A nanobody against the ribonuclease VapC

The starting design is a 112-residue nanobody modeled against a largely loop-built surface of ribonuclease VapC from the Terrabacteria group. All structures and binding effects here are computed, and none has been tested by experiment.

Target: MPRIPIVTSGTVADVLVDTDIFIDHLRGAAALAPGKHRLHYSVVTRAELFAGSSATDAVSRLLSPFREVLVTRDVAERAGRIRRECGVRLPDALIAATALEHGLTVATRNRGDFEKVRGVRIRALR

Starting binder: EVQLVESGGGLVQAGGSLRLSCVASGINVELALIAWYRQPPGNERDWVATIWSSNTYYADSVKGRFTVSRDNAKNTLYLQMNSLEPEDTATYYCWDNPNGIWGQGTLVTVSS

A model of the two together, with the target as the first chain:
């Protein structure tokens, strides 16, 4: 099991970074600012960035210092329920489900869609 | 295997300066997100500073006094600590985000 150090729980947040924040960073529109937080991303975000216009080498280098979270069956099933209940697009539903299943706070520029999902916490990452 | 080794700690008078080193192996510090934490005696670890992609971030308590830098050729991260105060007394650790790896720590004692 990995060694998980005890850190003051109120001072360090585990944050799941949505795709749009990485896109803004790659385009130079708004720099990603990690600060004190532990940054995670979903494998769905990796897929979206690889499907986009950025060079795949640049995407891989950008993602390498962050923790990747895979889509499990539980995440997938919760995402399906979220999409049905809230009408959000499947990638957003998968991000929201990941955050809920892992107790993560979502960092996104698309607050409107995530605010529809019960229990998701949202923060700015600047 | 990822390893982080801190050094440079010691006893220093209040108002003094000290530079800590964090030597990394198994990761490339140029690409990594690495942070400095400190653990004051009898307390929990507190975040001090983070470096990633030429950007640095600091806790309010150290802004303007502490500077993080790196030497990519030596795969080493530095923490320059100036205007030290007794409250800066702690064991200082570097930490690697993607792997969750800590170094062994280096003790800094600031006497009044």
């Amino acid at each position: 099991m990995p060694r998980i150090p005890i850190v003051t729980s109120g001072t360090v947040a585990d944050v799941l970074v949505d795709t749009d924040i990485f896109i803004d960073h790659l385009r130079g529109a708004a720099a990603l600012a990690p600060g004190k937080h532990r940054l995670h991303y979903s494998v769905v975000t990796r897929a979206e960035l690889f499907a986009g216009s950025s060079a795949t080498d640049a995407v891989s280098r950008l993602l390498s210092p962050f923790r990747e979270v895979l889509v499990t069956r539980d995440v997938a099933e919760r995402a399906g329920r979220i999409r049905r209940e809230c009408g959000v697009r499947l990638p957003d539903a998968l991000i929201a489900a990941t955050a809920l299943e892992h107790g993560l706070t979502v960092a996104t520029r698309n607050r409107g869609d995530f605010e529809k999902v019960r229990g998701v916490r949202i923060r700015a990452l600047r | 295997e990822v390893q982080l080794v801190e050094s440079g700690g010691g006893l220093v008078q209040a108002g003094g300066s000290l530079r800590l080193s964090c030597v990394a192996s198994g990761i490339n510090v140029e690409l990594a997100l690495i942070a400095w934490y400190r653990q004051p005696p009898g307390n929990e670890r507190d975040w001090v500073a983070t470096i990633w992609s030429s950007n640095t971030y600091y806790a309010d308590s150290v802004k303007g006094r502490f500077t993080v830098s790196r030497d990519n050729a030596k795969n080493t991260l530095y923490l320059q600590m100036n205007s030290l105060e007794p409250e800066d007394t702690a064991t200082y650790y570097c930490w690697d985000n993607p792997n969750g790896i800590w170094g062994q720590g280096t003790l800094v004692t600031v006497s009044s």

Numbering is sequential along each chain, without an antibody scheme. The binder's CDR2 residue Trp52 nestles among target His25, Leu32, Pro34, Leu62, Pro65 and Phe66, while its framework Trp47 rests on target Gly35 and Lys36. CDR1 meets target Pro34 and Phe66, and CDR3 reaches target Arg38 and Pro65. Each round makes substitutions in the incumbent, the best binder so far.

Round 1. What is the predicted binding outcome of Ala32→Glu?

Result: A reduction. The binder's Ala32, in CDR1, only grazes target Pro65, and the glutamate variant cannot be placed reliably. A longer, charged side chain may be hard to accommodate beside that nonpolar ring. The starting design stays.

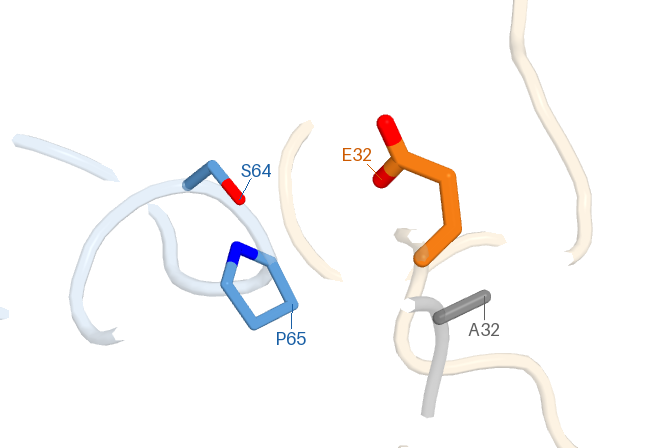
Ala32→Glu near target Ser64 and Pro65, with the old side chain gray, the new one orange and target residues blue. The close-ups each come from a single predicted structure, whose polar contacts are dashed; the text follows the consensus of the predictions, so the two can differ.

Round 2. Can you identify the modeled impact of Leu33→Ser/Thr50→Tyr on binding strength?

Result: Predicted strength decreases, and the pair is dropped. CDR1's Leu33 lies against target Pro34 and Phe66, and CDR2's Thr50 hydrogen-bonds to the target's Gly35 backbone. The variant has no dependable placement. Serine offers less nonpolar surface and tyrosine may be too long for that bond, so either could be responsible.

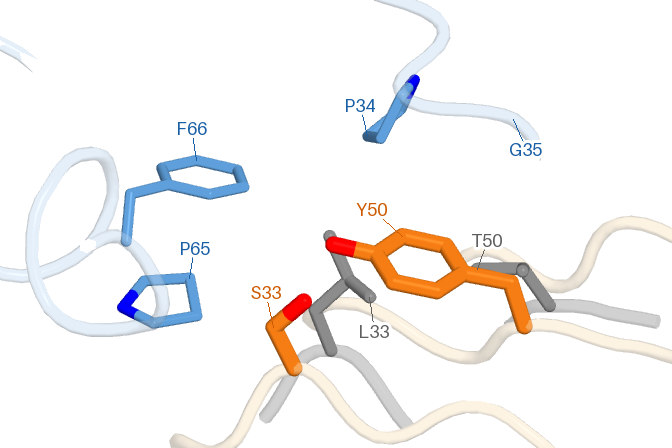
Leu33→Ser/Thr50→Tyr with target Pro34, Gly35 and Phe66.

Round 3. What would you expect Thr50→Pro/Trp95→Pro to do to binding, if anything?

Result: Weaken it, by prediction. Proline lacks both the hydroxyl that binder Thr50 offers target Gly35 and the broad ring that CDR3's Trp95 lays against target Arg38. It could also distort the nanobody's strands. No convincing complex emerges, and the incumbent stands.

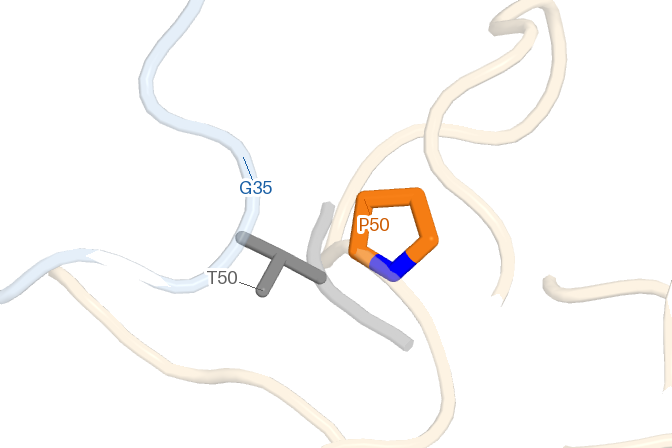
Thr50→Pro, overlaid on the earlier pose, beside target Gly35.

Round 4. Does Asn97→Asp reduce predicted affinity for the target?

Result: Yes, predicted affinity falls. CDR3's Asn97 hydrogen-bonds to the backbone of target Pro65, whose carbonyl needs a donor. Aspartate has nearly the same shape but is negatively charged and cannot donate, which plausibly explains why the variant finds no clear seat. Asparagine stays.

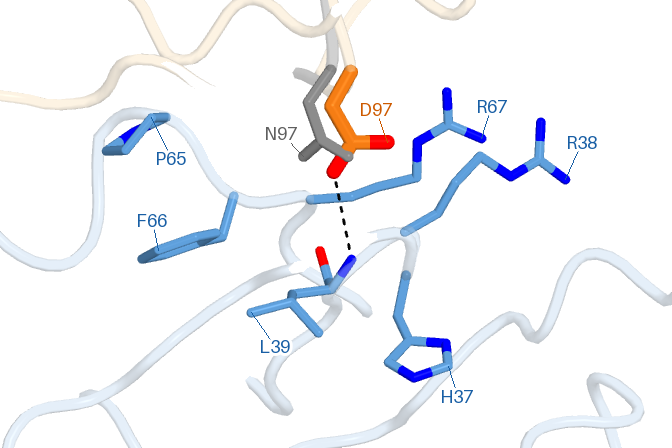
Asn97→Asp among target Arg38, Leu39 and Pro65.

Round 5. If Ala32→Gly/Leu33→Tyr/Asn97→Gly were adopted, would it be worth keeping for predicted binding?

Result: No, modeled binding declines. The glycines remove the binder side chains that brush and hydrogen-bond to target Pro65, while tyrosine may crowd target Pro34 and Phe66 where leucine fits. With the new arrangement uncertain, the three effects cannot be separated.

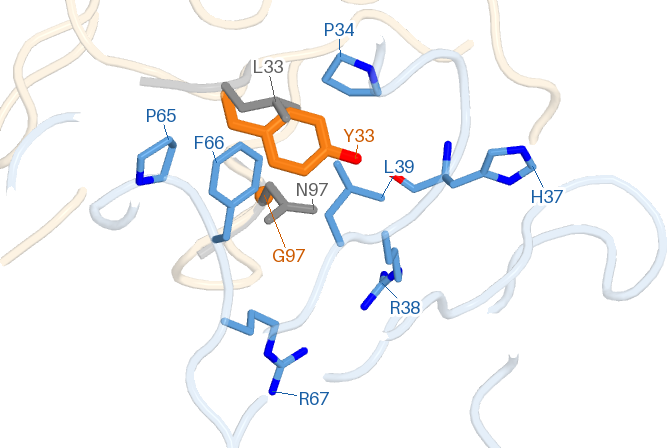
Leu33→Tyr/Asn97→Gly, overlaid on the earlier pose, near target Pro34, Pro65 and Phe66.

Round 6. What is the computed binding outcome of Leu33→Glu/Tyr57→Leu/Asn97→Arg?

Result: A reduction, leaving the starting design in place. Binder position 33 brings a charge to a nonpolar patch, and CDR2 position 57 loses the ring covering target Ala33, Pro34 and Gly35. Arginine can donate hydrogen bonds but may overshoot target Pro65. These remain possible causes, since no trustworthy pose results.

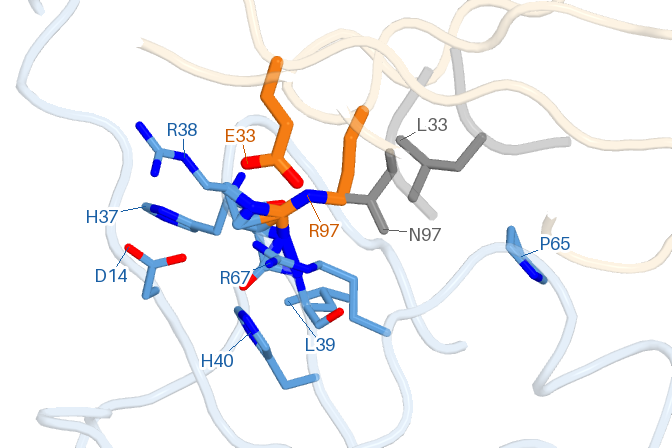
Asn97→Arg/Leu33→Glu with target Asp14, Arg38 and Pro65.

Round 7. What impact does Tyr57→Thr/Trp95→Tyr/Pro98→Gln have on modeled binding strength?

Result: Predicted strength increases, and this becomes the incumbent. In CDR3, Pro98 simply leans on target Pro65. Gln98 contacts both Ser64 and Pro65 of the target, hydrogen-bonding to the Ser64 backbone through its side chain and to the Pro65 backbone through its main chain, which now has the NH that proline lacks. Binder Tyr95 still meets target Arg38, while Thr57 keeps only a faint contact with target Gly35. The new bonds are a likely source of the gain, though no substitution is isolated.

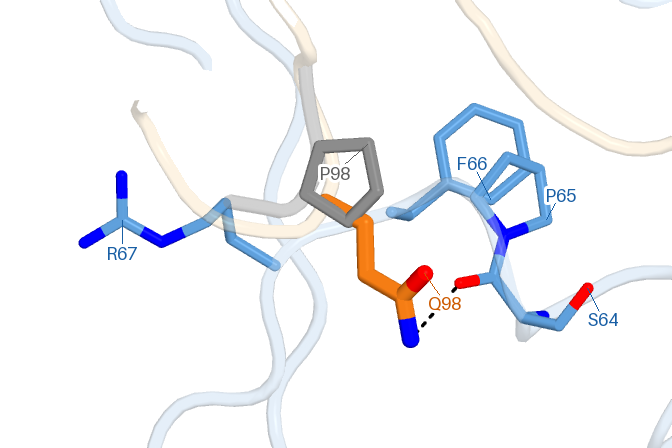
Pro98→Gln beside target Ser64, Pro65, Phe66 and Arg67.

Round 8. How would you expect Leu33→Thr/Asn97→Tyr to affect binding?

Result: It is predicted to weaken it greatly, so neither is kept. The incumbent's Asn97 now bridges the backbones of target Leu39 and Pro65, a job for which tyrosine is probably too bulky. Threonine may also cover target Pro34 and Phe66 less well than leucine. The variant's position is unresolved.

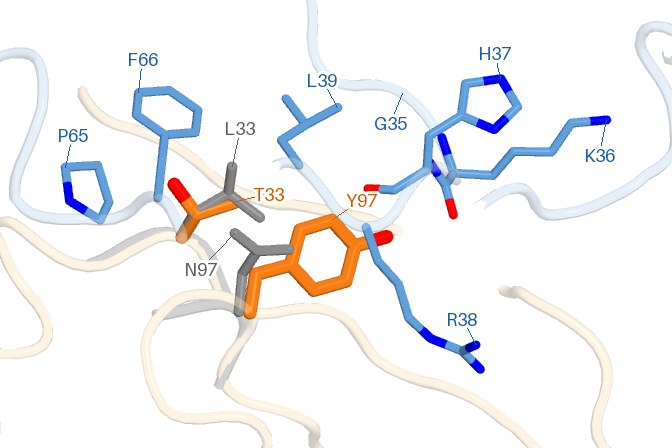
Asn97→Tyr/Leu33→Thr, overlaid on the earlier pose, near target Leu39, Pro65 and Phe66.

Round 9. Does Tyr95→Leu/Asn97→Glu reduce modeled affinity?

Result: Yes, modeled affinity drops sharply. Leucine removes the binder's aromatic face from target Arg38, and glutamate, like aspartate, has no donor for the target backbone. Either loss might account for the lack of a credible complex. The incumbent holds.

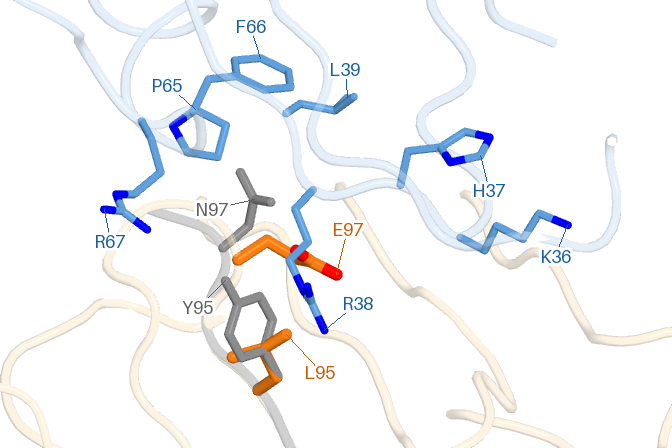
Asn97→Glu/Tyr95→Leu, overlaid on the earlier pose, near target Arg38, Leu39 and Pro65.

Round 10. Would Thr57→Leu/Gln98→Met be worth keeping for predicted binding?

Result: No, computed binding declines steeply, with no reliable placement. Methionine retains a backbone NH but lacks the side-chain amide that bonds to target Ser64. Since binder Thr57 only skims target Gly35, losing that amide is a tempting explanation, although leucine could contribute too.

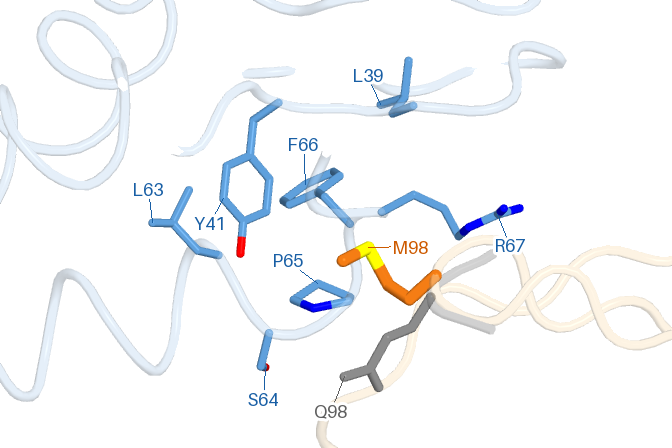
Gln98→Met, overlaid on the earlier pose, beside target Ser64, Pro65 and Phe66.

Round 11. What is the predicted binding outcome of Trp52→Ser/Asn97→Trp?

Result: A large reduction, and both are discarded. Serine would vacate the mostly hydrophobic hollow around target Leu32, Leu62 and Phe66, while tryptophan replaces the compact bridge between target Leu39 and Pro65. Either could explain why the binder has no well-defined pose.

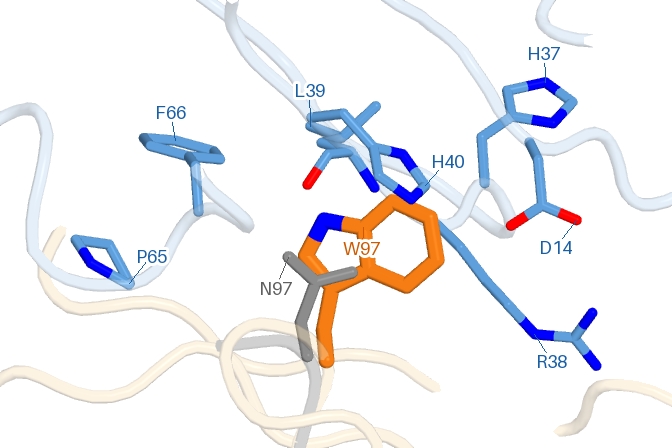
Asn97→Trp, overlaid on the earlier pose, among target Arg38, Leu39 and Pro65.

Round 12. Can you identify the computed impact of Leu31→Phe/Leu33→Asn/Tyr95→Phe on binding strength?

Result: Predicted strength decreases greatly, so the incumbent remains. CDR1's Leu31 hardly reaches target Pro65, and Phe95 would preserve a ring for target Arg38. Suspicion therefore falls on polar Asn33 facing target Pro34 and Phe66, but the complex is too uncertain to confirm it.

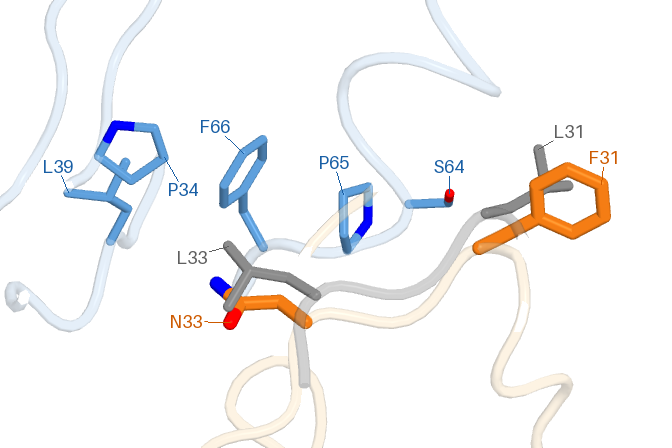
Leu33→Asn/Leu31→Phe with target Pro34, Pro65 and Phe66.

Round 13. What would you expect Asn97→Val to do to binding, if anything?

Result: Weaken it severely, according to the prediction. Valine is close to asparagine in size, but its branched hydrocarbon side chain cannot hydrogen-bond to target Leu39 or Pro65, and no secure pose is found. Together with round 4, this suggests that the amide itself matters. Asn97 is retained.

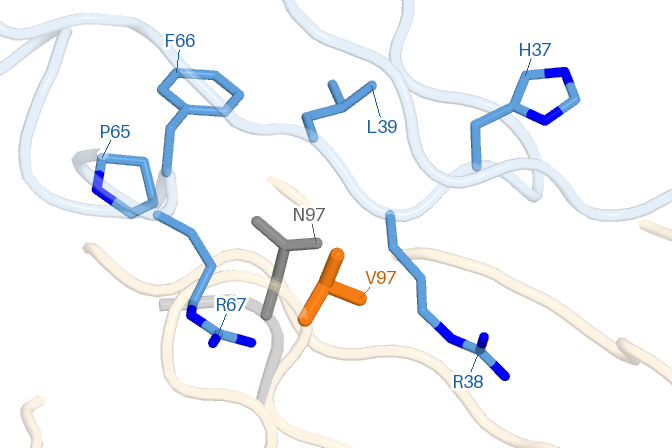
Asn97→Val, overlaid on the earlier pose, near target Leu39 and Pro65.

Round 14. Does Tyr95→Gln/Gln98→Tyr/Gly100→Glu reduce computed affinity?

Result: Yes, computed affinity falls a long way, and the set is dropped. The binder gives up its ring against target Arg38 and its amide for target Ser64. CDR3's Gly100 lightly touches target Arg67, so glutamate might seem attractive there, but the variant yields no firm arrangement in which to judge a salt bridge.

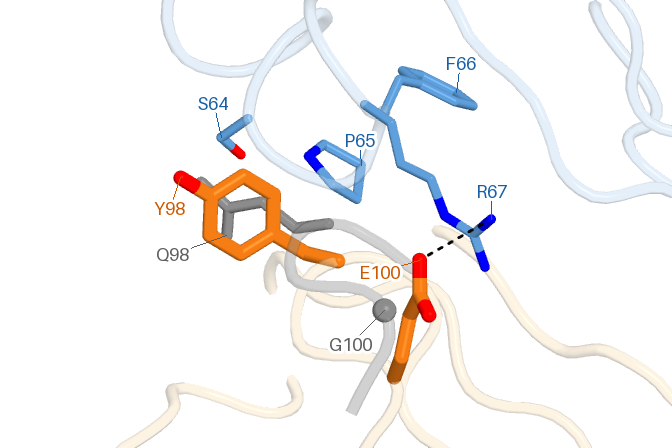
Gln98→Tyr/Gly100→Glu beside target Ser64, Pro65 and Arg67.

Round 15. If Tyr95→Trp were adopted, would it be worth keeping for predicted binding?

Result: Yes, modeled binding improves greatly, making this the incumbent. The restored tryptophan lies against target Arg38 as tyrosine does, but the pose shifts. The backbones of binder Asn97 and Gln98 gain hydrogen bonds to Arg38, and Gln98 trades packing against target Ser64 for target Phe66. The larger ring may help seat Arg38 against CDR3. The gain in round 7 thus probably comes from positions 57 and 98, one or both, despite the tyrosine.

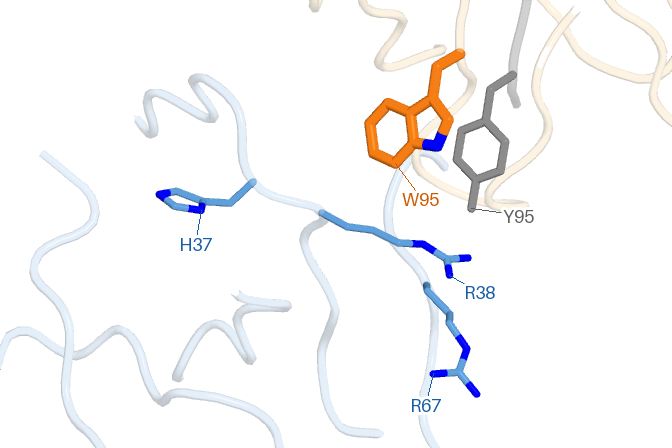
Tyr95→Trp with target His37, Arg38 and Arg67.

Round 16. What is the modeled binding outcome of Gln98→Arg/Gly100→Asn?

Result: An improvement, and both are kept. Binder Arg98 reproduces glutamine's contacts with target Arg38, Ser64, Pro65 and Phe66. Asn100 settles against Arg38, which glycine scarcely reaches. Elsewhere, binder Thr57 gains a hydrogen bond to the target's Pro34 backbone, and binder Trp102 loses contact with target Val7. Fuller coverage of Arg38 may help, but neither substitution is tested alone.

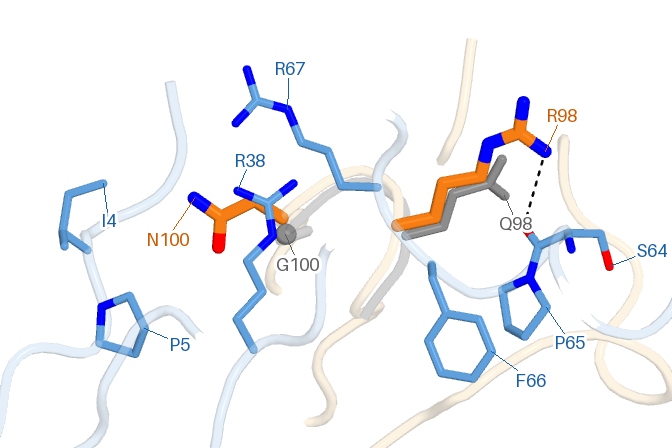
Gln98→Arg/Gly100→Asn with target Arg38, Ser64, Pro65 and Phe66.

The best design overall carries Tyr57→Thr/Pro98→Arg/Gly100→Asn. It has a confidently modeled interface and is predicted to bind far better than the start.

Final binder: EVQLVESGGGLVQAGGSLRLSCVASGINVELALIAWYRQPPGNERDWVATIWSSNTTYADSVKGRFTVSRDNAKNTLYLQMNSLEPEDTATYYCWDNRNNIWGQGTLVTVSS

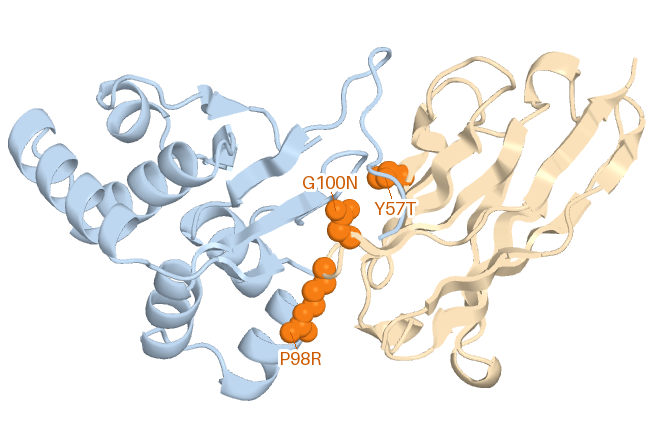
The whole final complex, with the target pale blue, the binder pale orange and side chains that differ from the start as orange spheres.

Against VapC, the predictions favor nonpolar packing combined with hydrogen bonds to the target's backbone. Binder Leu33 and Trp52 cover the patch around target Pro34 and Phe66, and every variant replacing them fares worse, though always alongside other substitutions. Small hydroxyl-bearing residues at binder positions 50 and 57 bond to target Gly35 and Pro34, with framework Tyr37 and Trp47 meeting target Lys36 nearby.

The clearest predicted preferences lie in CDR3: tryptophan at 95 against target Arg38, and asparagine at 97 bridging target Leu39 and Pro65. Position 98 appears to suit a long hydrogen-bond donor, glutamine or arginine, that reaches target Ser64, and asparagine at 100 adds contact with Arg38. The predictions argue against replacing the amide at 97 or shrinking the ring at 95 and, less directly, against polar residues at 33, a small side chain at 52 and proline where the interface needs a donor.